# Mutating an antibody against a bleomycin resistance protein

The residue that stands out at this site is a target tyrosine that meets three consecutive light-chain residues of the starting antibody. The target is a bleomycin resistance protein from Lactobacillaceae, and the binder is an Fv, numbered sequentially along each chain. All structures and binding effects here come from computed models, not experiments.

Target: MTIKRIAHASFKVTDMAKAVAYYCDGLGFTDKFELQDDQGRPWIKYLEITPGQFLELFYDPDNQPKATHGYDLDGFLHISLEVDDIQQTKRDLEAKGLAVDSEIKYGPDYSYQLWSSDPDGNQIEFMQYTGKSLQMR

Starting design: VH: EVQLVESGGGLVQPGGSLRLSCAASGYTFTNYGLNWVRQAPGKGLEWVGWIVIFIGYTTYAADFKRRFTFSLDTSKSTAYLQMNSLRAEDTAVYYCAKDPIPISPDDEPVGVWGQGTLVTVSS VL: DIQMTQSPSSLSASVGDRVTITCSASQDVVFNLNWYQQKPGKAPKVLIYFADNLESGVPSRFSGSGSGTDFTLTISSLQPEDFATYYCQQDFDEVSTFGQGTKVEIK

This is the structural model for those sequences.
């Protein structure tokens, strides 16, 4: 068995138009294609982050209960997106009115981090690697 | 209290070898990178290299790659600098220094240097 | 390697003066710029880490600013104990480098 990479992460979203505005207009993802259910209704939207890596967004027509977000609970915590200029990323988020939930920080992993959240409160980390980053070793 | 203490310096002849020690205390030794820095008499600071203790990754400035080797004894929270083929220009005070990354909790100093150990290379 | 250039190489100032030391990197180092103070016969001490964070126990008259390639250390009101040599250092790149140092003399 050979695992190559993460192919996608998936969220169910409360408002697809707001999610697309955040991820596509805001972050620059490409609204690539959409799947329909057995009745021809919108079901899953695929947003391309980079070639071959996607964010998979499910429609929530039944308004399911929203998951609690936070590090005090077991489960998924966040996704992280590599950027090439974390200072410019912060400026771009601010200019577009997108959430900026932290200052730029440098951690024990020797990488920069900056936090945002999508319209549903899903935590999004931006990372800039350095020449010392542990993940690149 | 976070402390680094260098030892093992002394007088050595050109072409000789010497091993320096850096004993760490007061923090989780394996969580942070350790730098070696030297200062020749009357000169500025010169970075020798860096070791990421948890994964054992080492980086050396180009001038030291072939003659200097880092190693660790994590059970003693101690790093070592093995210096071989020493030359007169290696005469310096040698420091070890923790990376300036915050140690939890807040208000603790994030960076610490040892007091240094003198290496004199002379005939 | 990323070259760090400090200016000036030395200066002389009176107690109470505002002192400014600059450091320029040959490449973008984001915020990975640290400032050290070294007094004669002593080991260096961290003053500022990550461009503008004051180390614990360092007097508030010291401050750092800048990002990318251009950085500044400021002493707002120079005191007699600030006689020292000051170094900048980038630790962004795999190979870290120091500036040449700035010697501050007090009259």
């Amino acid at each position: 068995m050979t695992i190559k990479r993460i192919a996608h992460a998936s969220f169910k979203v409360t408002d697809m138009a707001k999610a697309v505005a955040y991820y596509c207009d805001g972050l620059g993802f490409t609204d690539k294609f959409e799947l329909q259910d057995d009745q021809g209704r919108p079901w899953i939207k695929y947003l391309e982050i980079t070639p071959g890596q996607f964010l998979e967004l499910f429609y929530d027509p039944d308004n399911q209960p929203k998951a609690t977000h936070g590090y005090d609970l077991d489960g998924f915590l966040h996704i992280s997106l590599e950027v090439d200029d974390i200072q410019q990323t912060k400026r771009d988020l601010e200019a577009k009115g997108l959430a900026v939930d932290s200052e730029i920080k440098y951690g024990p992993d020797y990488s920069y981090q900056l936090w945002s959240s999508d319209p549903d409160g899903n935590q999004i980390e931006f990372m800039q690697y350095t020449g010392k980053s542990l993940q690149m070793r | 209290e976070v402390q680094l203490v260098e030892s093992g310096g002394g007088l050595v002849q050109p072409g000789g070898s010497l091993r320096l020690s850096c004993a760490a205390s007061g923090y989780t030794f394996t969580n942070y990178g350790l730098n070696w820095v030297r200062q020749a008499p009357g000169k500025g600071l010169e970075w020798v290299g860096w070791i990421v203790i948890f994964i054992g990754y080492t980086t050396y400035a180009a001038d030291f790659k072939r003659r200097f080797t880092f190693s660790l004894d994590t059970s003693k929270s101690t790093a070592y600098l093995q210096m071989n083929s020493l030359r007169a220009e290696d005469t310096a005070v040698y420091y070890c220094a923790k990376d300036p990354i915050p140690i939890s909790p807040d208000d603790e100093p994030v960076g610490v240097w040892g007091q240094g150990t003198l290496v004199t290379v002379s005939s | 390697d990323i070259q760090m250039t400090q200016s000036p190489s030395s200066l002389s100032a009176s107690v109470g003066d505002r002192v400014t030391i600059t450091c320029s990197a040959s490449q973008d180092v984001v915020f990975n710029l640290n400032w050290y103070q070294q007094k004669p016969g002593k080991a260096p001490k961290v003053l500022i880490y990550f461009a503008d964070n004051l180390e614990s126990g360092v007097p508030s008259r010291f401050s750092g600013s800048g990002s990318g390639t251009d950085f500044t250390l400021t002493i707002s009101s120079l005191q007699p104990e600030d006689f020292a040599t000051y170094y900048c250092q980038q630790d962004f790149d795999e190979v870290s480098t120091f500036g040449q140092g700035t010697k501050v003399e007090i009259k």

That tyrosine is Tyr112, and the target's Tyr106 and Tyr110 also lie on strands at the site. Each round mutates the working design, the best so far, and is compared with it.

## Round 1: heavy-chain tryptophan 50 to asparagine; light-chain phenylalanine 92 to leucine and aspartate 93 to serine

Trp50 rests against the target's Tyr110 and Lys132. Phe92 touches target Thr130 and pairs backbones with Gly131, while Asp93 makes a backbone hydrogen bond with Lys132.

The combination is a large predicted loss for binding. No reliable pose emerges. Removing two aromatic rings may cost too much buried surface.

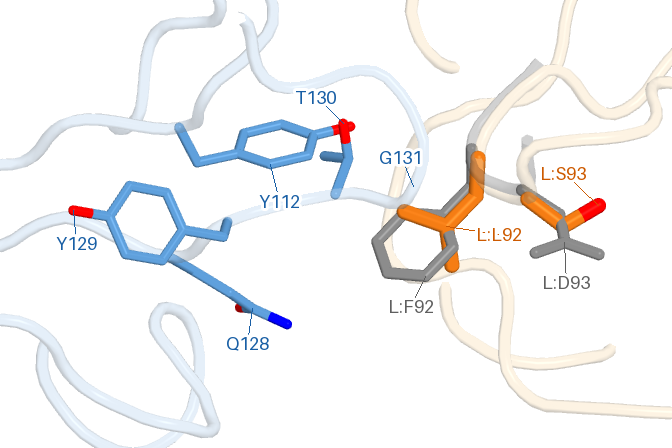
Light-chain phenylalanine 92 to leucine and aspartate 93 to serine, overlaid on the earlier pose near target Thr130 and Gly131, with old side chains gray, new ones orange and target residues blue. Each close-up shows one of several predicted models, with close polar atoms joined by dashes; the text goes by what most predictions agree on, which may be fewer bonds.

## Round 2: heavy-chain tyrosine 57 to serine; light-chain phenylalanine 92 to proline and aspartate 93 to glutamate

Tyr57 leans on target Arg137, and the light-chain pair holds the target's 130–132 loop.

Modelled affinity falls sharply, and the complex again has no dependable arrangement. Proline restricts the backbone and lacks an amide hydrogen, so it may disrupt the pairing with target Gly131, though it isn't tested alone.

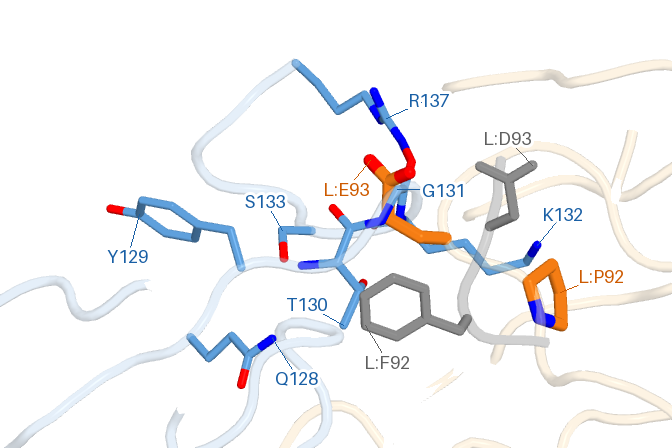
Light-chain phenylalanine 92 to proline and aspartate 93 to glutamate, overlaid on the earlier pose near target Thr130, Gly131 and Lys132.

## Round 3: heavy-chain aspartate 99 to glutamate; light-chain aspartate 91 to glutamate

Asp99, in CDR-H3, contacts and hydrogen-bonds to target Tyr110. Asp91 only grazes target Tyr106 and Lys132.

The predicted interaction is strengthened, and both mutations enter the working design. Their contacts are unchanged and don't explain the gain, although a longer acid might reach Tyr110 more comfortably.

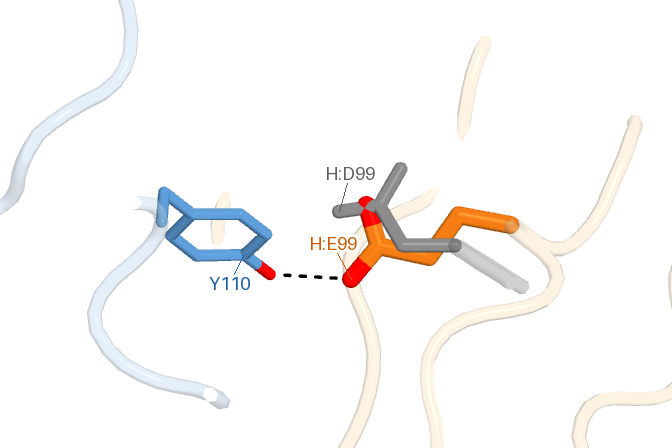
Heavy-chain aspartate 99 to glutamate, beside target Tyr110.

## Round 4: light-chain valine 29 to proline, valine 30 to leucine and serine 96 to alanine

Val29 brushes target Tyr112, Val30 sits against target Gln87 and Tyr112, and Ser96 hydrogen-bonds to target Lys132.

This set is a heavy loss for predicted binding, leaving no trustworthy pose. Alanine cannot make serine's side-chain hydrogen bond, and the other two mutations may distort CDR-L1.

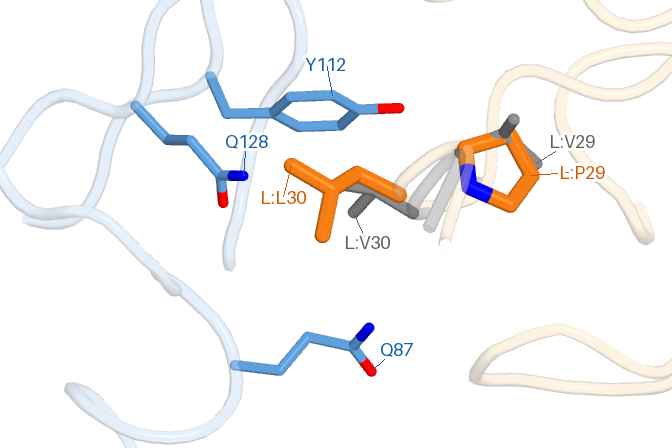
Light-chain valine 29 to proline and valine 30 to leucine, overlaid on the earlier pose near target Gln87 and Tyr112.

## Round 5: light-chain phenylalanine 50 to methionine

Phe50, in CDR-L2, lies against target Tyr106.

Relative to the working design, computed affinity rises, so methionine is carried forward. It touches both Tyr106 and Tyr112, although heavy-chain Ile101 loses contact with target Tyr110. A flexible thioether probably fits the two rings better than a rigid phenyl does.

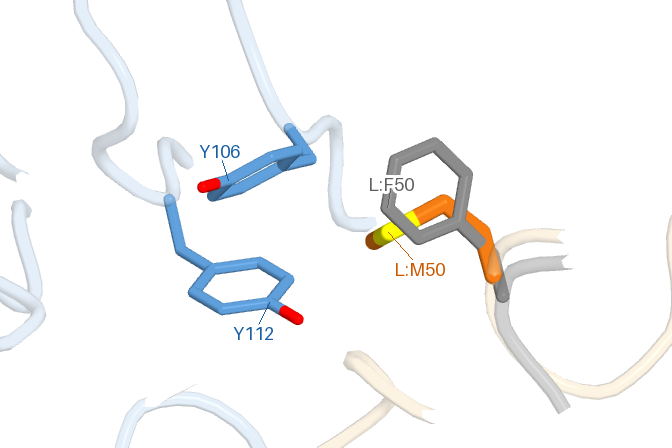
Light-chain phenylalanine 50 to methionine, with target Tyr106 and Tyr112.

## Round 6: light-chain phenylalanine 31 to tryptophan

Phe31 contacts target Gln87 and Tyr112, with a backbone hydrogen bond to the latter.

In this variant, the modelled interaction is weakened. Tryptophan keeps those contacts and adds target Ile104, and heavy-chain Ile55 gains target Arg137, but light-chain Ser96 loses its bond to target Lys132. The larger ring may nudge the antibody out of position.

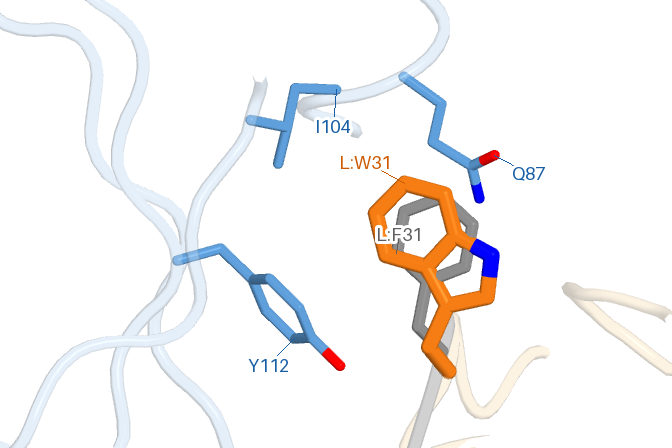
Light-chain phenylalanine 31 to tryptophan, among target Gln87, Ile104 and Tyr112.

## Round 7: heavy-chain glycine 111 to alanine; light-chain valine 30 to leucine and glutamate 94 to tyrosine

Gly111 has no consistent target contact, and Val30 meets target Gln87 and Tyr112. Glu94 now touches target Gly131, makes a backbone hydrogen bond with Lys132 and forms a salt bridge with Arg137.

The trio is a major predicted loss, with no credible pose. Tyrosine cannot supply the salt bridge, and Leu30 has now appeared in two such variants, making both suspects.

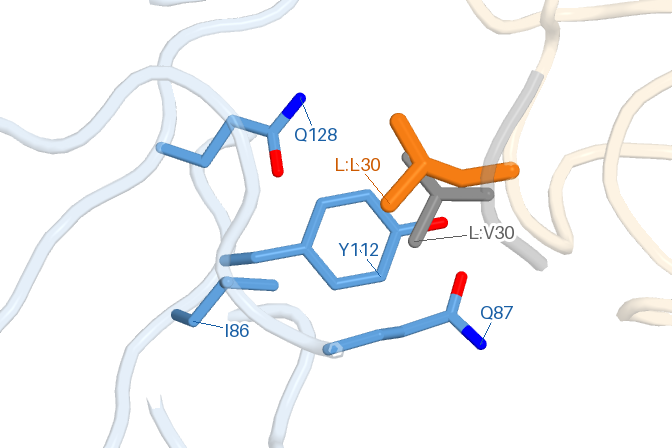
Light-chain valine 30 to leucine, near target Gln87 and Tyr112.

## Round 8: heavy-chain isoleucine 103 to tyrosine; light-chain methionine 50 to leucine and glutamate 94 to histidine

Ile103 touches target Pro108, Met50 spans target Tyr106 and Tyr112, and Glu94 pairs with target Arg137.

Expected affinity drops steeply. Tyr103 keeps Pro108, but Leu50 misses Tyr112, His94 gives up the salt bridge, and light-chain Ser96 loses its bond to target Lys132. These losses plausibly add up.

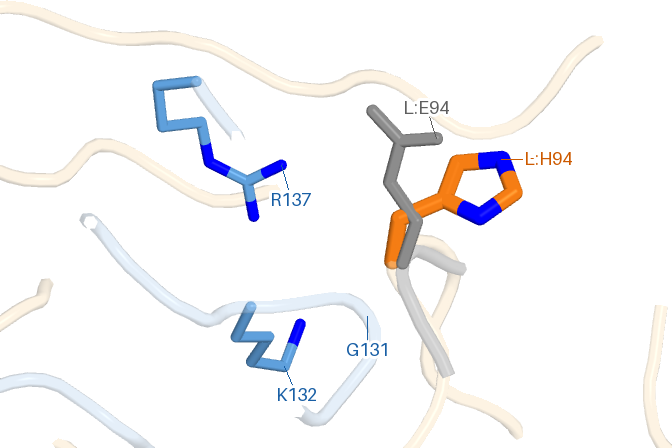
Light-chain glutamate 94 to histidine, with target Gly131, Lys132 and Arg137.

## Round 9: heavy-chain isoleucine 55 to phenylalanine; light-chain phenylalanine 31 to leucine and glutamate 94 to leucine

Ile55 skims target Leu134, Phe31 meets target Gln87 and Tyr112, and Glu94 engages target Gly131, Lys132 and Arg137.

The predicted interaction is weakened. Phe55 settles against Leu134, and light-chain Glu91 gains a salt bridge with Lys132. However, light-chain Leu31 and Val30 lose Gln87, Leu94 hardly reaches its partners, and light-chain Asp93 loses its backbone bond. The losses apparently outweigh the gains.

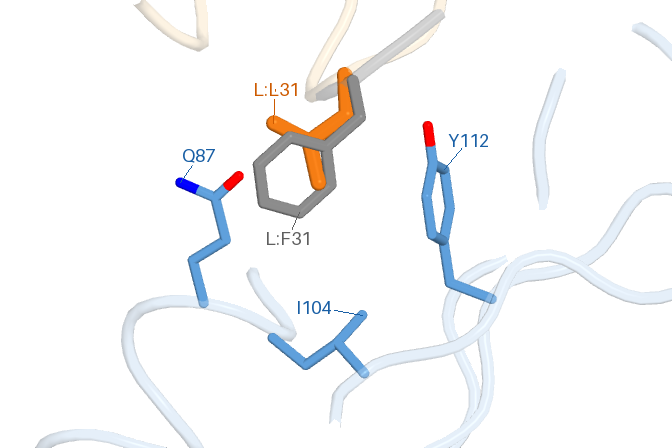
Light-chain phenylalanine 31 to leucine, among target Gln87, Ile104 and Tyr112.

## Round 10: light-chain aspartate 28 to leucine and glutamate 94 to aspartate

Asp28 sits near a like charge, target Asp85, while Glu94 reaches target Lys132 and Arg137.

The pair is a large loss for computed binding. Leu28 removes the repulsion but makes little contact. Asp94 retains only target Gly131, and light-chain Ser96 loses its bond to Lys132. Aspartate may be too short, suggesting that charge alone is insufficient at position 94.

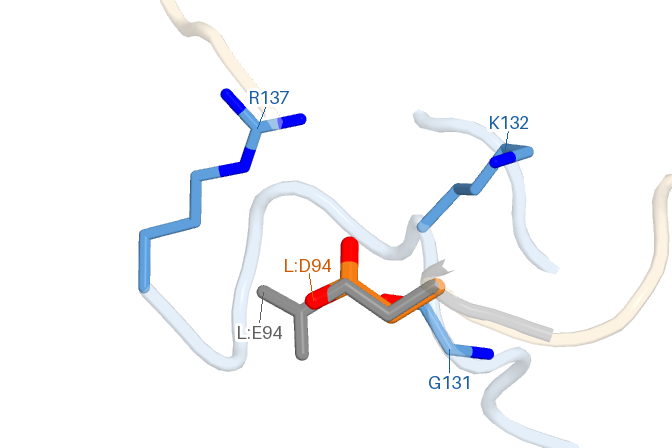
Light-chain glutamate 94 to aspartate, with target Gly131, Lys132 and Arg137.

## Round 11: heavy-chain isoleucine 103 to leucine; light-chain phenylalanine 31 to tyrosine and aspartate 93 to glycine

Ile103 contacts target Pro108, Phe31 contacts target Gln87 and Tyr112, and Asp93 has its backbone bond with target Lys132.

Predicted affinity rises, and all three join the working design. Leu103 and Gly93 keep the old contacts. Tyr31 adds a hydrogen bond to Gln87 and touches target Ile104, while heavy-chain Ile55 closes onto target Leu134. This round cannot apportion the credit.

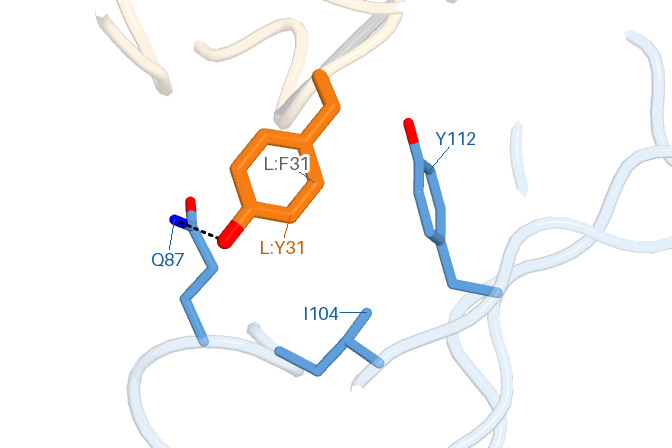
Light-chain phenylalanine 31 to tyrosine, among target Gln87, Ile104 and Tyr112.

## Round 12: light-chain methionine 50 to tyrosine

Met50 bridges target Tyr106 and Tyr112.

In this variant, the modelled interaction is greatly weakened. Tyr50 reaches only Tyr106. Heavy-chain Ile101 regains target Tyr110, but Ile55 loses target Leu134. Phenylalanine, leucine and tyrosine all miss Tyr112, so methionine's slender, flexible shape is probably what suits this spot.

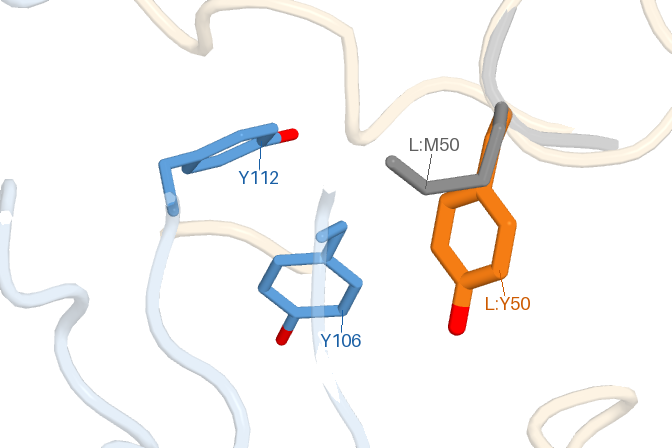
Light-chain methionine 50 to tyrosine, with target Tyr106 and Tyr112.

## Round 13: heavy-chain tyrosine 57 to tryptophan

Tyr57, in CDR-H2, rests against target Arg137.

The mutation is predicted to be roughly binding-neutral, so tyrosine stays. Tryptophan keeps Arg137 and adds target Leu134 without evident benefit. Either ring presumably offers the arginine enough surface.

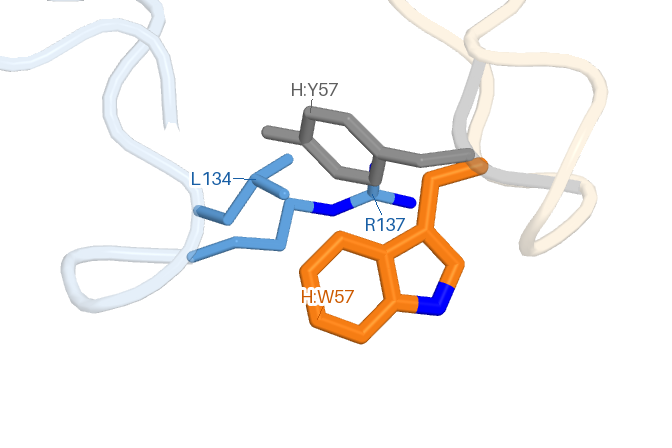
Heavy-chain tyrosine 57 to tryptophan, with target Leu134 and Arg137.

## Round 14: light-chain tyrosine 31 to phenylalanine

Tyr31 touches target Gln87, Ile104 and Tyr112, hydrogen-bonding to Gln87 and, through backbone, to Tyr112.

Computed affinity is about the same, and the working design stands. Phenylalanine loses the Gln87 hydrogen bond and the Ile104 contact, so these seem to matter little. Round 11's gain therefore probably owes more to heavy-chain Leu103, light-chain Gly93 or both.

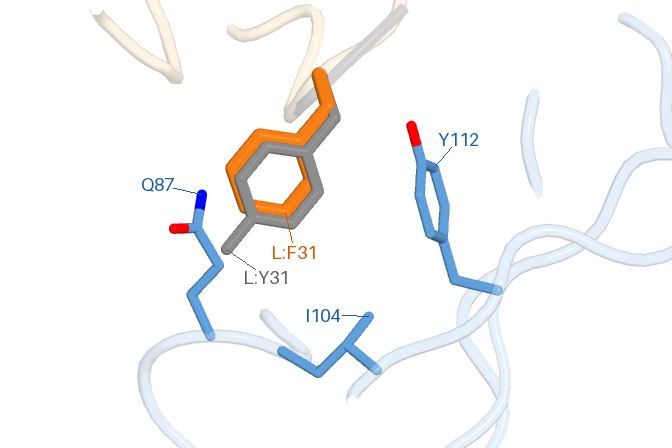
Light-chain tyrosine 31 to phenylalanine, among target Gln87, Ile104 and Tyr112.

## The final design

The best design comes from round 11 and is predicted to bind far better than the start, with a confidently modelled interface. It carries heavy-chain Glu99 and Leu103, and light-chain Tyr31, Met50, Glu91 and Gly93.

Final design: VH: EVQLVESGGGLVQPGGSLRLSCAASGYTFTNYGLNWVRQAPGKGLEWVGWIVIFIGYTTYAADFKRRFTFSLDTSKSTAYLQMNSLRAEDTAVYYCAKEPIPLSPDDEPVGVWGQGTLVTVSS VL: DIQMTQSPSSLSASVGDRVTITCSASQDVVYNLNWYQQKPGKAPKVLIYMADNLESGVPSRFSGSGSGTDFTLTISSLQPEDFATYYCQQEFGEVSTFGQGTKVEIK

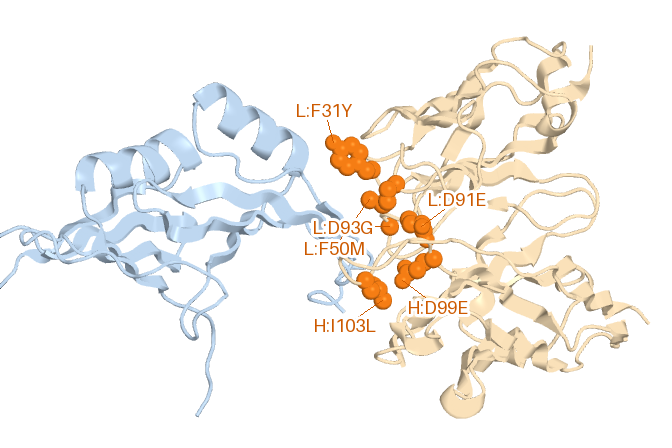
The final complex, with the target pale blue, the binder pale orange and the mutated side chains as orange spheres.

## What this target wants

The predictions favor covering the target's three tyrosines. Around Tyr106 and Tyr112, that means light-chain methionine at 50, phenylalanine or tyrosine at 31, Val30 and the hydrogen-bonding Asn32. At Tyr110, it means heavy-chain Trp50 and an acid at 99, where glutamate improves the model together with light-chain Glu91.

Along the target's 130–137 stretch, the favored designs keep light-chain Phe92, Glu94 and Ser96, plus tyrosine or tryptophan at heavy-chain 57. Light-chain 93 bonds through backbone and accepts glycine. Every variant replacing Glu94 fares worse, but none isolates it, and its salt bridge is not evident in the final model.

The clearest things to avoid are aromatic rings at light-chain 50 and tryptophan at light-chain 31. Leucine at light-chain 30 and prolines at light-chain 29 or 92 are suspect only from combinations. Extra contact alone does not reliably raise predicted affinity here.